# Pairing with an Exposed Strand: A Binder for a DUF5776 Domain

The surface covered here is a strand of the target with a greasy, uneven neighborhood around it. The target is a DUF5776 domain-containing protein from *Staphylococcus equorum*, and the binder is a 91-residue minibinder. Structures and outcomes alike are computed: every change in binding described below is a prediction, and none has been measured.

Target sequence: MTADKAFVTEINLNKIEGYVSHIPKSVEVIKKCKLYETISFNNDPIKTLKPGMTLDIVDLAFTDKLTPRLKTSDGYYLTANEKFVDIIN

Starting binder sequence: MIEFLLKLAFELPDFPKGAIRAINIPLDYRDPKTGKIRPVYVNFIIERNKKSGGLRVNILAKLSKKDLRSLIEDNTDEIVRKIKEKIKALQ

Predicted complex (target, then binder):
Amino acid sequence: MTADKAFVTEINLNKIEGYVSHIPKSVEVIKKCKLYETISFNNDPIKTLKPGMTLDIVDLAFTDKLTPRLKTSDGYYLTANEKFVDIIN
Amino acid sequence: MIEFLLKLAFELPDFPKGAIRAINIPLDYRDPKTGKIRPVYVNFIIERNKKSGGLRVNILAKLSKKDLRSLIEDNTDEIVRKIKEKIKALQ
Repeated sequence: MTADKAFVTEINLNKIEGYVSHIPKSVEVIKKCKLYETISFNNDPIKTLKPGMTLDIVDLAFTDKLTPRLKTSDGYYLTANEKFVDIIN
Repeated sequence: MIEFLLKLAFELPDFPKGAIRAINIPLDYRDPKTGKIRPVYVNFIIERNKKSGGLRVNILAKLSKKDLRSLIEDNTDEIVRKIKEKIKALQ
């Protein structure tokens, strides 16, 4: 092995209590929240999500600050905070 | 954690400098208070520096830092194997 192929320069351990922690197939909205085109929520939301709506999920992604976000099958992002969504399966 | 980091660095498949890989690994966690086993999902966010090629590793789970460290240390070979497999599958 050689040092120039790979070496770890930084390691951080983080607790993510209160968030979806794996990729679900779908979620149900349980509290009003918003749907965004970007993971950072830095543009106007494209839609308001009301309790009872369901969304198909394809990814669990992380912002620069390591906040989990759910990615829908349509390529949009919403909160992974368990106060706003429940995993259906 | 030294053993985990050394094995990870040695076995990790090459991927482009500046790229980020996110790997979710389910692990069996033995709760020390109850002795019961439950699944814990551990997220590995591995970024390769665009200049040096060095790795920044962020590990996230629904566990304290102490318990997460212990879980990783106890499951090092399984974790490294699964990370390797998942990165190879992306390439």

The target strand runs from E10 to K15, with I11 and L13 offering hydrophobic side chains. Before it comes the loop K5 to T9; nearby lie the S21 to I23 loop and the hydrophobic pair F62 and L66. The binder's third strand, residues 55 to 61, lies alongside the target strand and bonds to it backbone to backbone. Its first helix reaches V8 and I11 through L5, its second helix covers L13, and K62 forms a salt bridge with the target's E82.

Each step tries mutations on the parent, the best design so far. The starting design is the first parent.

## Step 1: L55W and A61E

Both mutations fall in the binder's third strand. L55 rests against the target's A6, F7 and V8 and makes backbone hydrogen bonds to F7, T9 and E10. A61 contributes only backbone bonds, to N14 and I16.

With L55W and A61E, the overall complex seems much more loosely bound, by prediction, so the parent stays as it is. W55 and E61 keep their backbone bonds, but W55 now touches only A6 with its side chain. Tryptophan is probably too bulky for a spot that leucine fills, though A61E may share the blame.

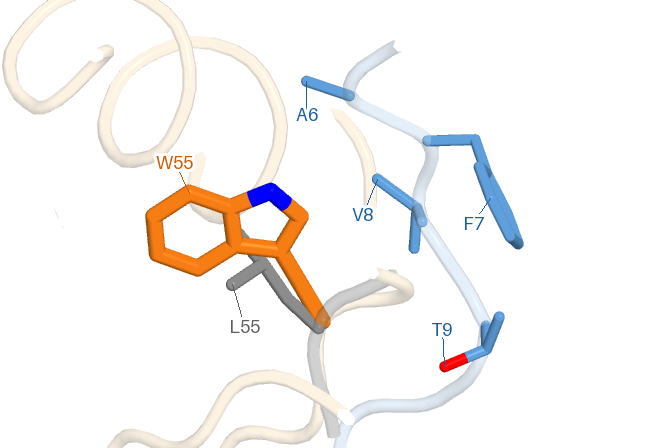
Close-up of L55W, with the old side chain in gray, the new one in orange and target residues A6, F7, V8 and T9 in blue. In every panel, a dashed line is a polar contact in that particular model; the description keeps to bonds found in a majority of the models.

## Step 2: I20R and L55V

I20, in the binder's first strand, has no steady contact with the target. L55 is as described before, set against A6, F7 and V8.

According to the prediction, I20R with L55V makes the binder better at holding the target, and this design becomes the parent. R20's side chain now hydrogen-bonds to the target backbone at F62 and T63, while V55 keeps every contact that leucine had. The likely gain is the arginine's new polar contact, although the pair is not tested apart.

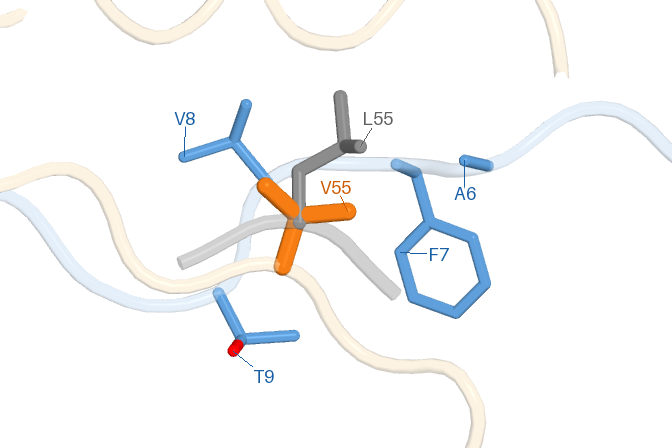
Close-up of L55V beside target residues A6, F7, V8 and T9.

## Step 3: A9D and A22T

A9 sits in a binder loop and touches the target's V8. A22, in the first strand, has no steady contact.

Basically, A9D plus A22T pushes predicted binding upward, and the new design is carried forward. D9 forms a salt bridge with the target's K5 and touches F7; T22 gains contact with F62. Opposite charges meeting at K5 offer a sensible explanation, but T22 could also contribute.

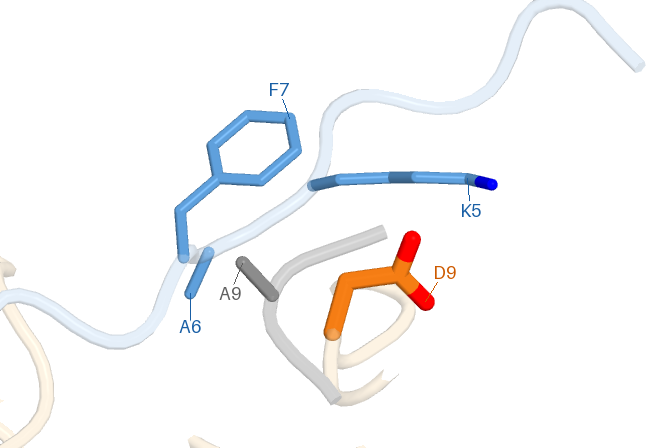
Close-up of A9D near target residues K5, A6 and F7, with the old binder laid onto the new pose.

## Step 4: L5Q and I59Y

L5, in the first helix, packs against V8 and I11 of the target. I59, in the third strand, covers I11 and L13 while its backbone bonds to N12 and N14.

If we introduce L5Q and I59Y, what we should expect to see is much looser binding, and the parent is kept. The binder shifts on the target. Y59 retains its listed contacts, but Q5 has none, and the neighboring M1, F4 and L8 lose theirs too. A polar glutamine is a poor match for hydrophobic V8 and I11, which may explain part of the loss.

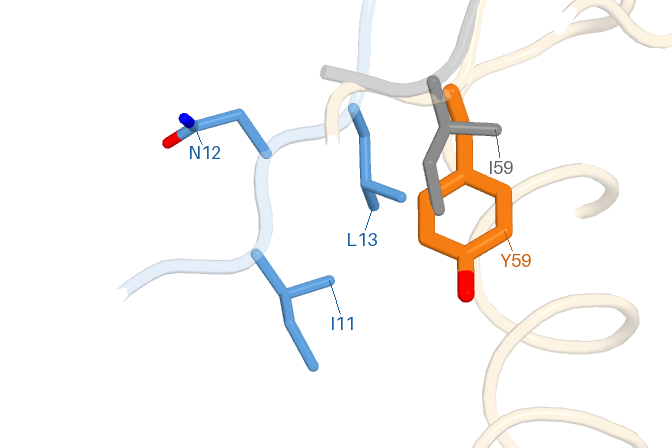
Close-up of I59Y beside target residues I11, N12 and L13.

## Step 5: L5N and Y41W

L5 still covers V8 and I11 in the parent. Y41, in the binder's second strand, lies against the target's H22.

With L5N and Y41W, the overall complex seems more loosely bound in the model, and the parent remains. W41 holds on to H22, whereas N5 touches nothing on the target. Asparagine is polar as well as shorter than leucine, so the hydrophobic patch probably loses cover here.

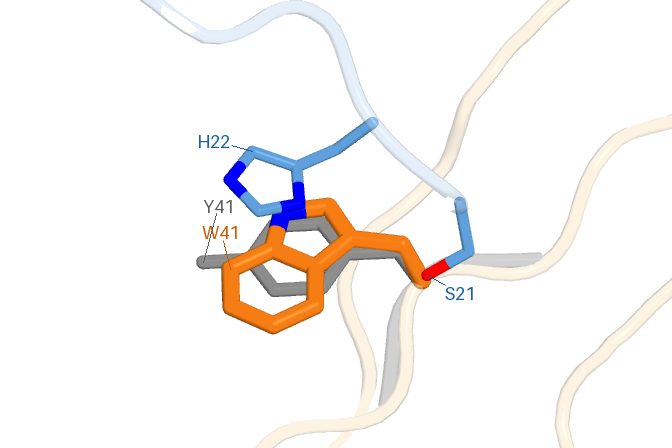
Close-up of Y41W beside target residues S21 and H22.

## Step 6: L5I and K65Q

L5 is again the residue facing V8 and I11. K65, in the second helix, lies along the target's L13.

According to the prediction, L5I with K65Q makes the binder much worse at holding the target, so neither mutation is kept. I5 makes no steady contact, and Q65 comes only loosely near K15. M1, F4 and L8 also let go, despite new contacts elsewhere from V57, I72 and V80. Isoleucine is as greasy as leucine but differently shaped, so shape may matter here as well as polarity; K65Q clouds the verdict.

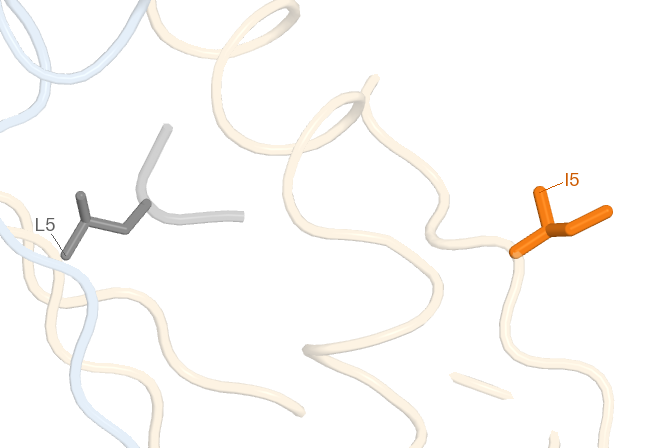
Close-up of L5I with the old binder laid onto the new pose and no target residue close enough to be drawn.

## Step 7: Y41G and L68I

Y41 touches H22. L68, in the second helix, covers the target's L13.

Basically, Y41G plus L68I pushes predicted binding upward, and this design becomes the parent. G41 makes only light contact with S21 and H22, and I68 only light contact with L13, N14 and K15. Meanwhile the binder's N24 moves its side-chain hydrogen bond from the backbone of S21 to that of the target's L60, and also touches I23. Removing the large tyrosine may relieve crowding, but the contacts do not settle which mutation helps.

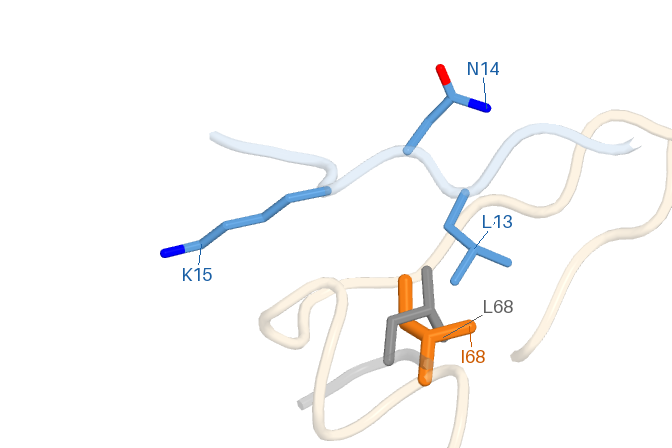
Close-up of L68I beside target residues L13, N14 and K15.

## Step 8: P13K and F15L

Both residues sit in a binder loop, and neither has a steady contact with the target.

If we introduce P13K and F15L, what we should expect to see is steady binding, so the parent is retained. K13 only grazes A6, and L15 touches nothing. Changes this far from firm contact plausibly have little to act on.

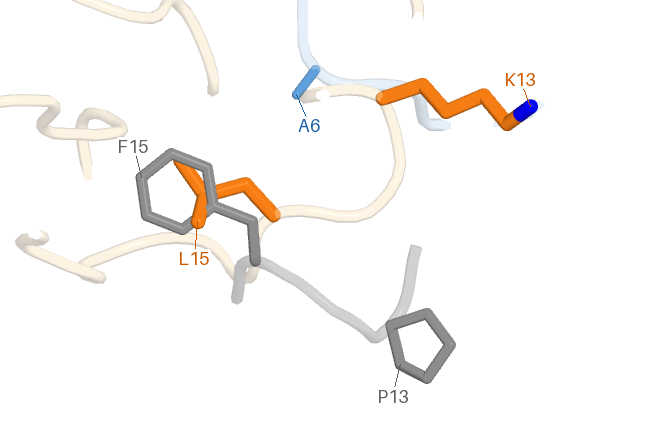
Close-up of P13K and F15L near target residue A6, with the old binder laid onto the new pose.

## Step 9: I2L and I72V

I2, in the first helix, has no steady contact, while I72, in the second, only brushes L13.

With I2L and I72V, the overall complex seems about as tightly bound, according to the model, and the parent stands. L2 remains out of contact, and V72 loses its faint touch on L13. Both swaps exchange one hydrophobic side chain for another at the margin, which fits the small effect.

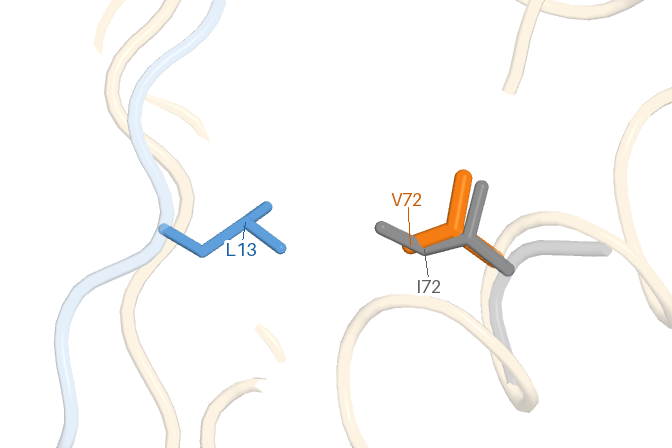
Close-up of I72V near target residue L13.

## Step 10: P13K and I25L

P13, in the loop, and I25, in the first strand, both lack steady target contacts.

According to the prediction, P13K with I25L makes the binder no better or worse at holding the target, and the parent is unchanged. Neither new residue reaches the target. Nearby, L6 gains V8 and I11 while F4 loses I11, an exchange that may roughly balance out.

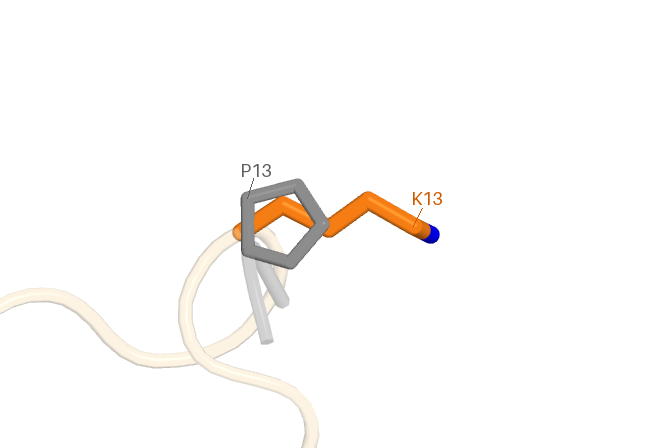
Close-up of P13K, with no target residue close enough to be drawn.

## Step 11: F15L and K82R

F15 is in the loop and K82 in the second helix; neither steadily touches the target.

Basically, F15L plus K82R pushes predicted binding nowhere, and the parent is kept. L15 and R82 are also out of contact. K82R even preserves the positive charge, so little change is unsurprising.

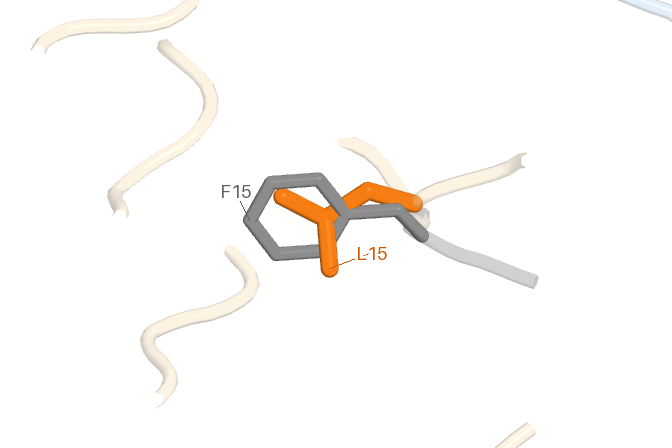
Close-up of F15L, with no target residue close enough to be drawn.

## Step 12: F4A and L60P

F4, in the first helix, packs against I11. The binder's L60, in the third strand, fills a pocket of contacts with the target's N14, I16, F62 and L66.

If we introduce F4A and L60P, what we should expect to see is looser binding, so the parent holds. A4 touches nothing, and P60 keeps only I16 and F62. K62 also loses its bond to the backbone of Y19. Both new side chains are smaller, so less hydrophobic cover is a likely cause, with no way to divide it between them.

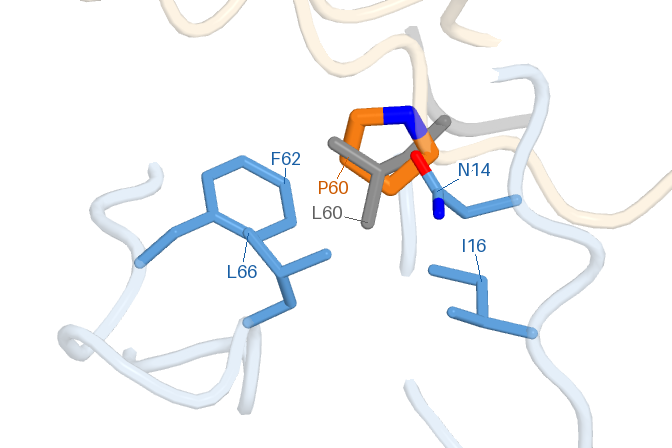
Close-up of L60P beside target residues N14, I16, F62 and L66.

## Step 13: N24V and G41H

N24's side chain bonds to the backbone of the target's L60 and touches I23. G41 lies lightly near S21 and H22.

With N24V and G41H, the overall complex seems more loosely bound, by prediction, and the parent remains. V24 only skims S21, while H41 gains a contact with H22. Valine's side chain cannot hydrogen-bond, so losing that link probably costs more than the histidine contact returns.

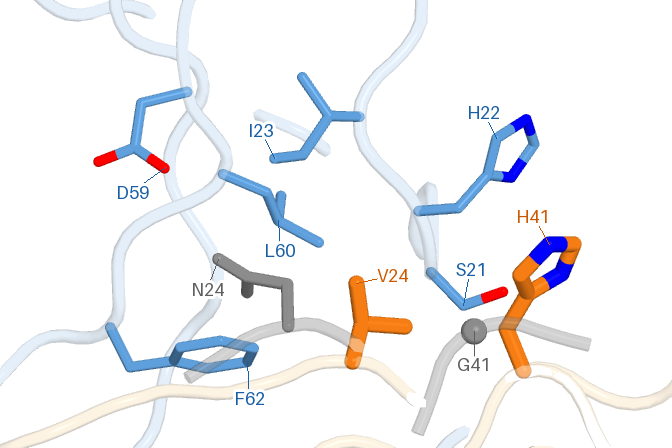
Close-up of N24V and G41H near target residues S21, H22, I23, D59, L60 and F62.

## Step 14: F4S and R56E

F4 packs against I11. R56, in the third strand, forms a salt bridge with the target's E10.

According to the prediction, F4S with R56E makes the binder worse at holding the target, and the parent is kept. S4 has no contact, and E56 places a negative charge close to E10. Like charges repel, which probably hurts, though the loss of the phenylalanine may do so too.

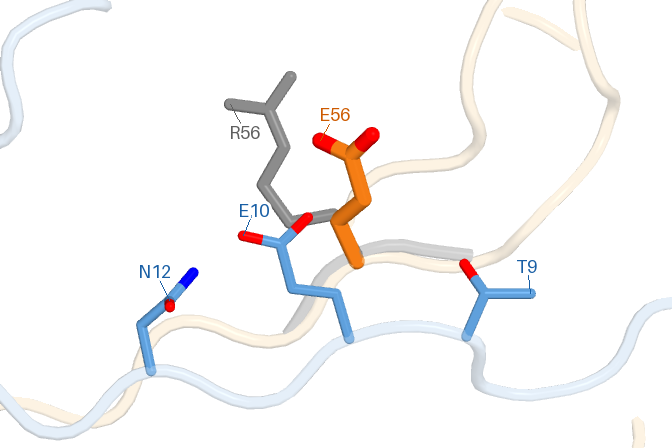
Close-up of R56E beside target residues T9, E10 and N12.

## Step 15: F10L and R69Q

F10, in a loop, lies loosely near the target's K5. R69, in the second helix, rests on L13.

Basically, F10L plus R69Q pushes predicted binding nowhere, so the parent does not change. L10 stays loosely near K5, and Q69 keeps only a light touch on L13. Apparently neither the ring at 10 nor the charge at 69 matters much.

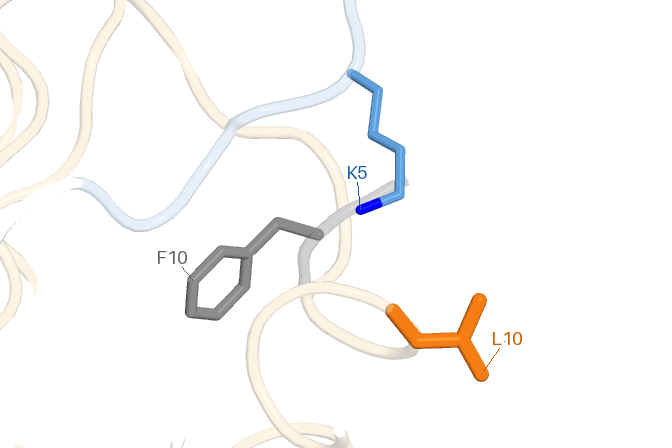
Close-up of F10L near target residue K5, with the old binder laid onto the new pose.

## Step 16: R20T and N58L

R20's side chain bonds to the backbone of F62 and T63. N58, in the third strand, hydrogen-bonds to N12 and N14 and touches L66.

If we introduce R20T and N58L, what we should expect to see is much looser binding, and the parent stands. T20 makes no steady contact; L58 touches N12 and L66 but has no hydrogen bond from its side chain. Threonine is much shorter than arginine and leucine is nonpolar, so polar links are lost at both sites.

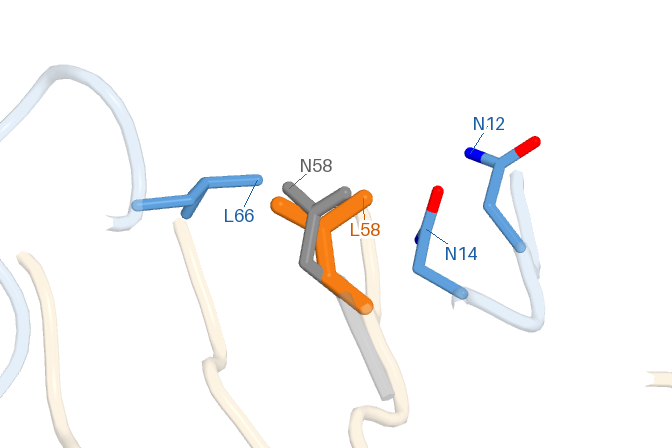
Close-up of N58L beside target residues N12, N14 and L66.

## Step 17: V55L and R56D

V55 covers A6, F7 and V8 and bonds through its backbone to F7, T9 and E10. R56 holds its salt bridge with E10.

With V55L and R56D, the overall complex seems much more loosely bound in the prediction, and the parent is kept. L55 retains only its backbone bonding with E10, and D56 sets a negative charge near that same residue. Repulsion there is a likely factor. Leucine held the full set of contacts in the starting design, so it need not be the culprit alone.

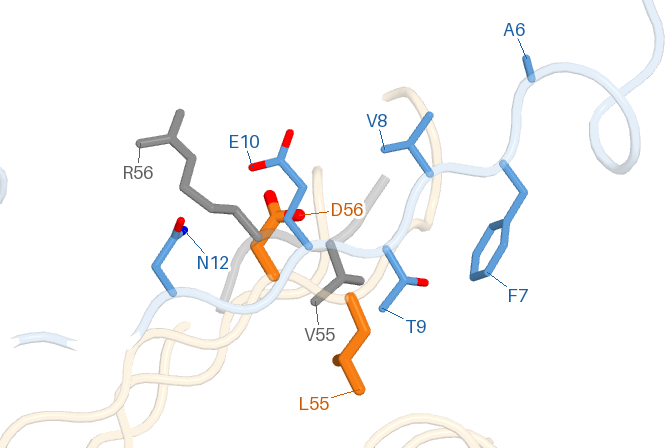
Close-up of V55L and R56D beside target residues A6, F7, V8, T9, E10 and N12.

## The Final Design

The best design is the parent set at step 7. It carries I20R, L55V, A9D, A22T, Y41G and L68I, and is predicted to bind far better than the starting design.

Final binder sequence: MIEFLLKLDFELPDFPKGARRTINIPLDYRDPKTGKIRPVGVNFIIERNKKSGGVRVNILAKLSKKDIRSLIEDNTDEIVRKIKEKIKALQ

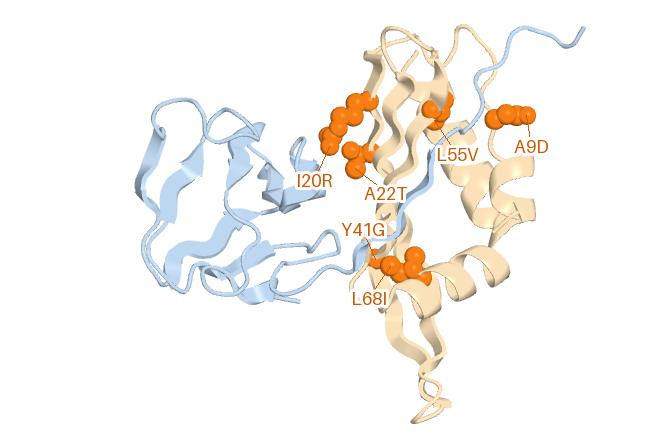
The whole final complex, with the target in pale blue, the binder in pale orange and the side chains that differ from the start as orange spheres.

## What This Target Wants from a Binder

The predictions favor a strand laid along E10 to I16, with each side chain suited to its neighbor. At 55, a modest hydrophobic residue fits: valine belongs to the best design, while tryptophan appears only in a much weaker pair. At 56, the predictions favor a positive charge facing E10; both acidic replacements come in weaker designs, always with a partner mutation. At 58, asparagine's hydrogen bonds look worth keeping, and at 60, leucine covers more than proline.

In the first helix, leucine at 5 is the safest choice for V8 and I11. Glutamine, asparagine and isoleucine all lose that contact in weaker designs, each alongside another mutation. Phenylalanine at 4 seems useful against I11, with the same doubt.

Around the edge, polar and charged side chains appear to help: arginine at 20 for the backbone of F62 and T63, asparagine at 24 for the backbone of the target's L60, and aspartate at 9 for K5. At 41, small looks better than bulky, since the tryptophan and histidine pairs both fall short, though glycine's own share is unproven.

The mutations tried at 2, 10, 13, 15, 25, 69, 72 and 82 change little, which leaves those positions freer for other needs. What to avoid is a negative charge beside E10, a polar residue against V8 and I11, and the loss of side chains that bond to the target's backbone.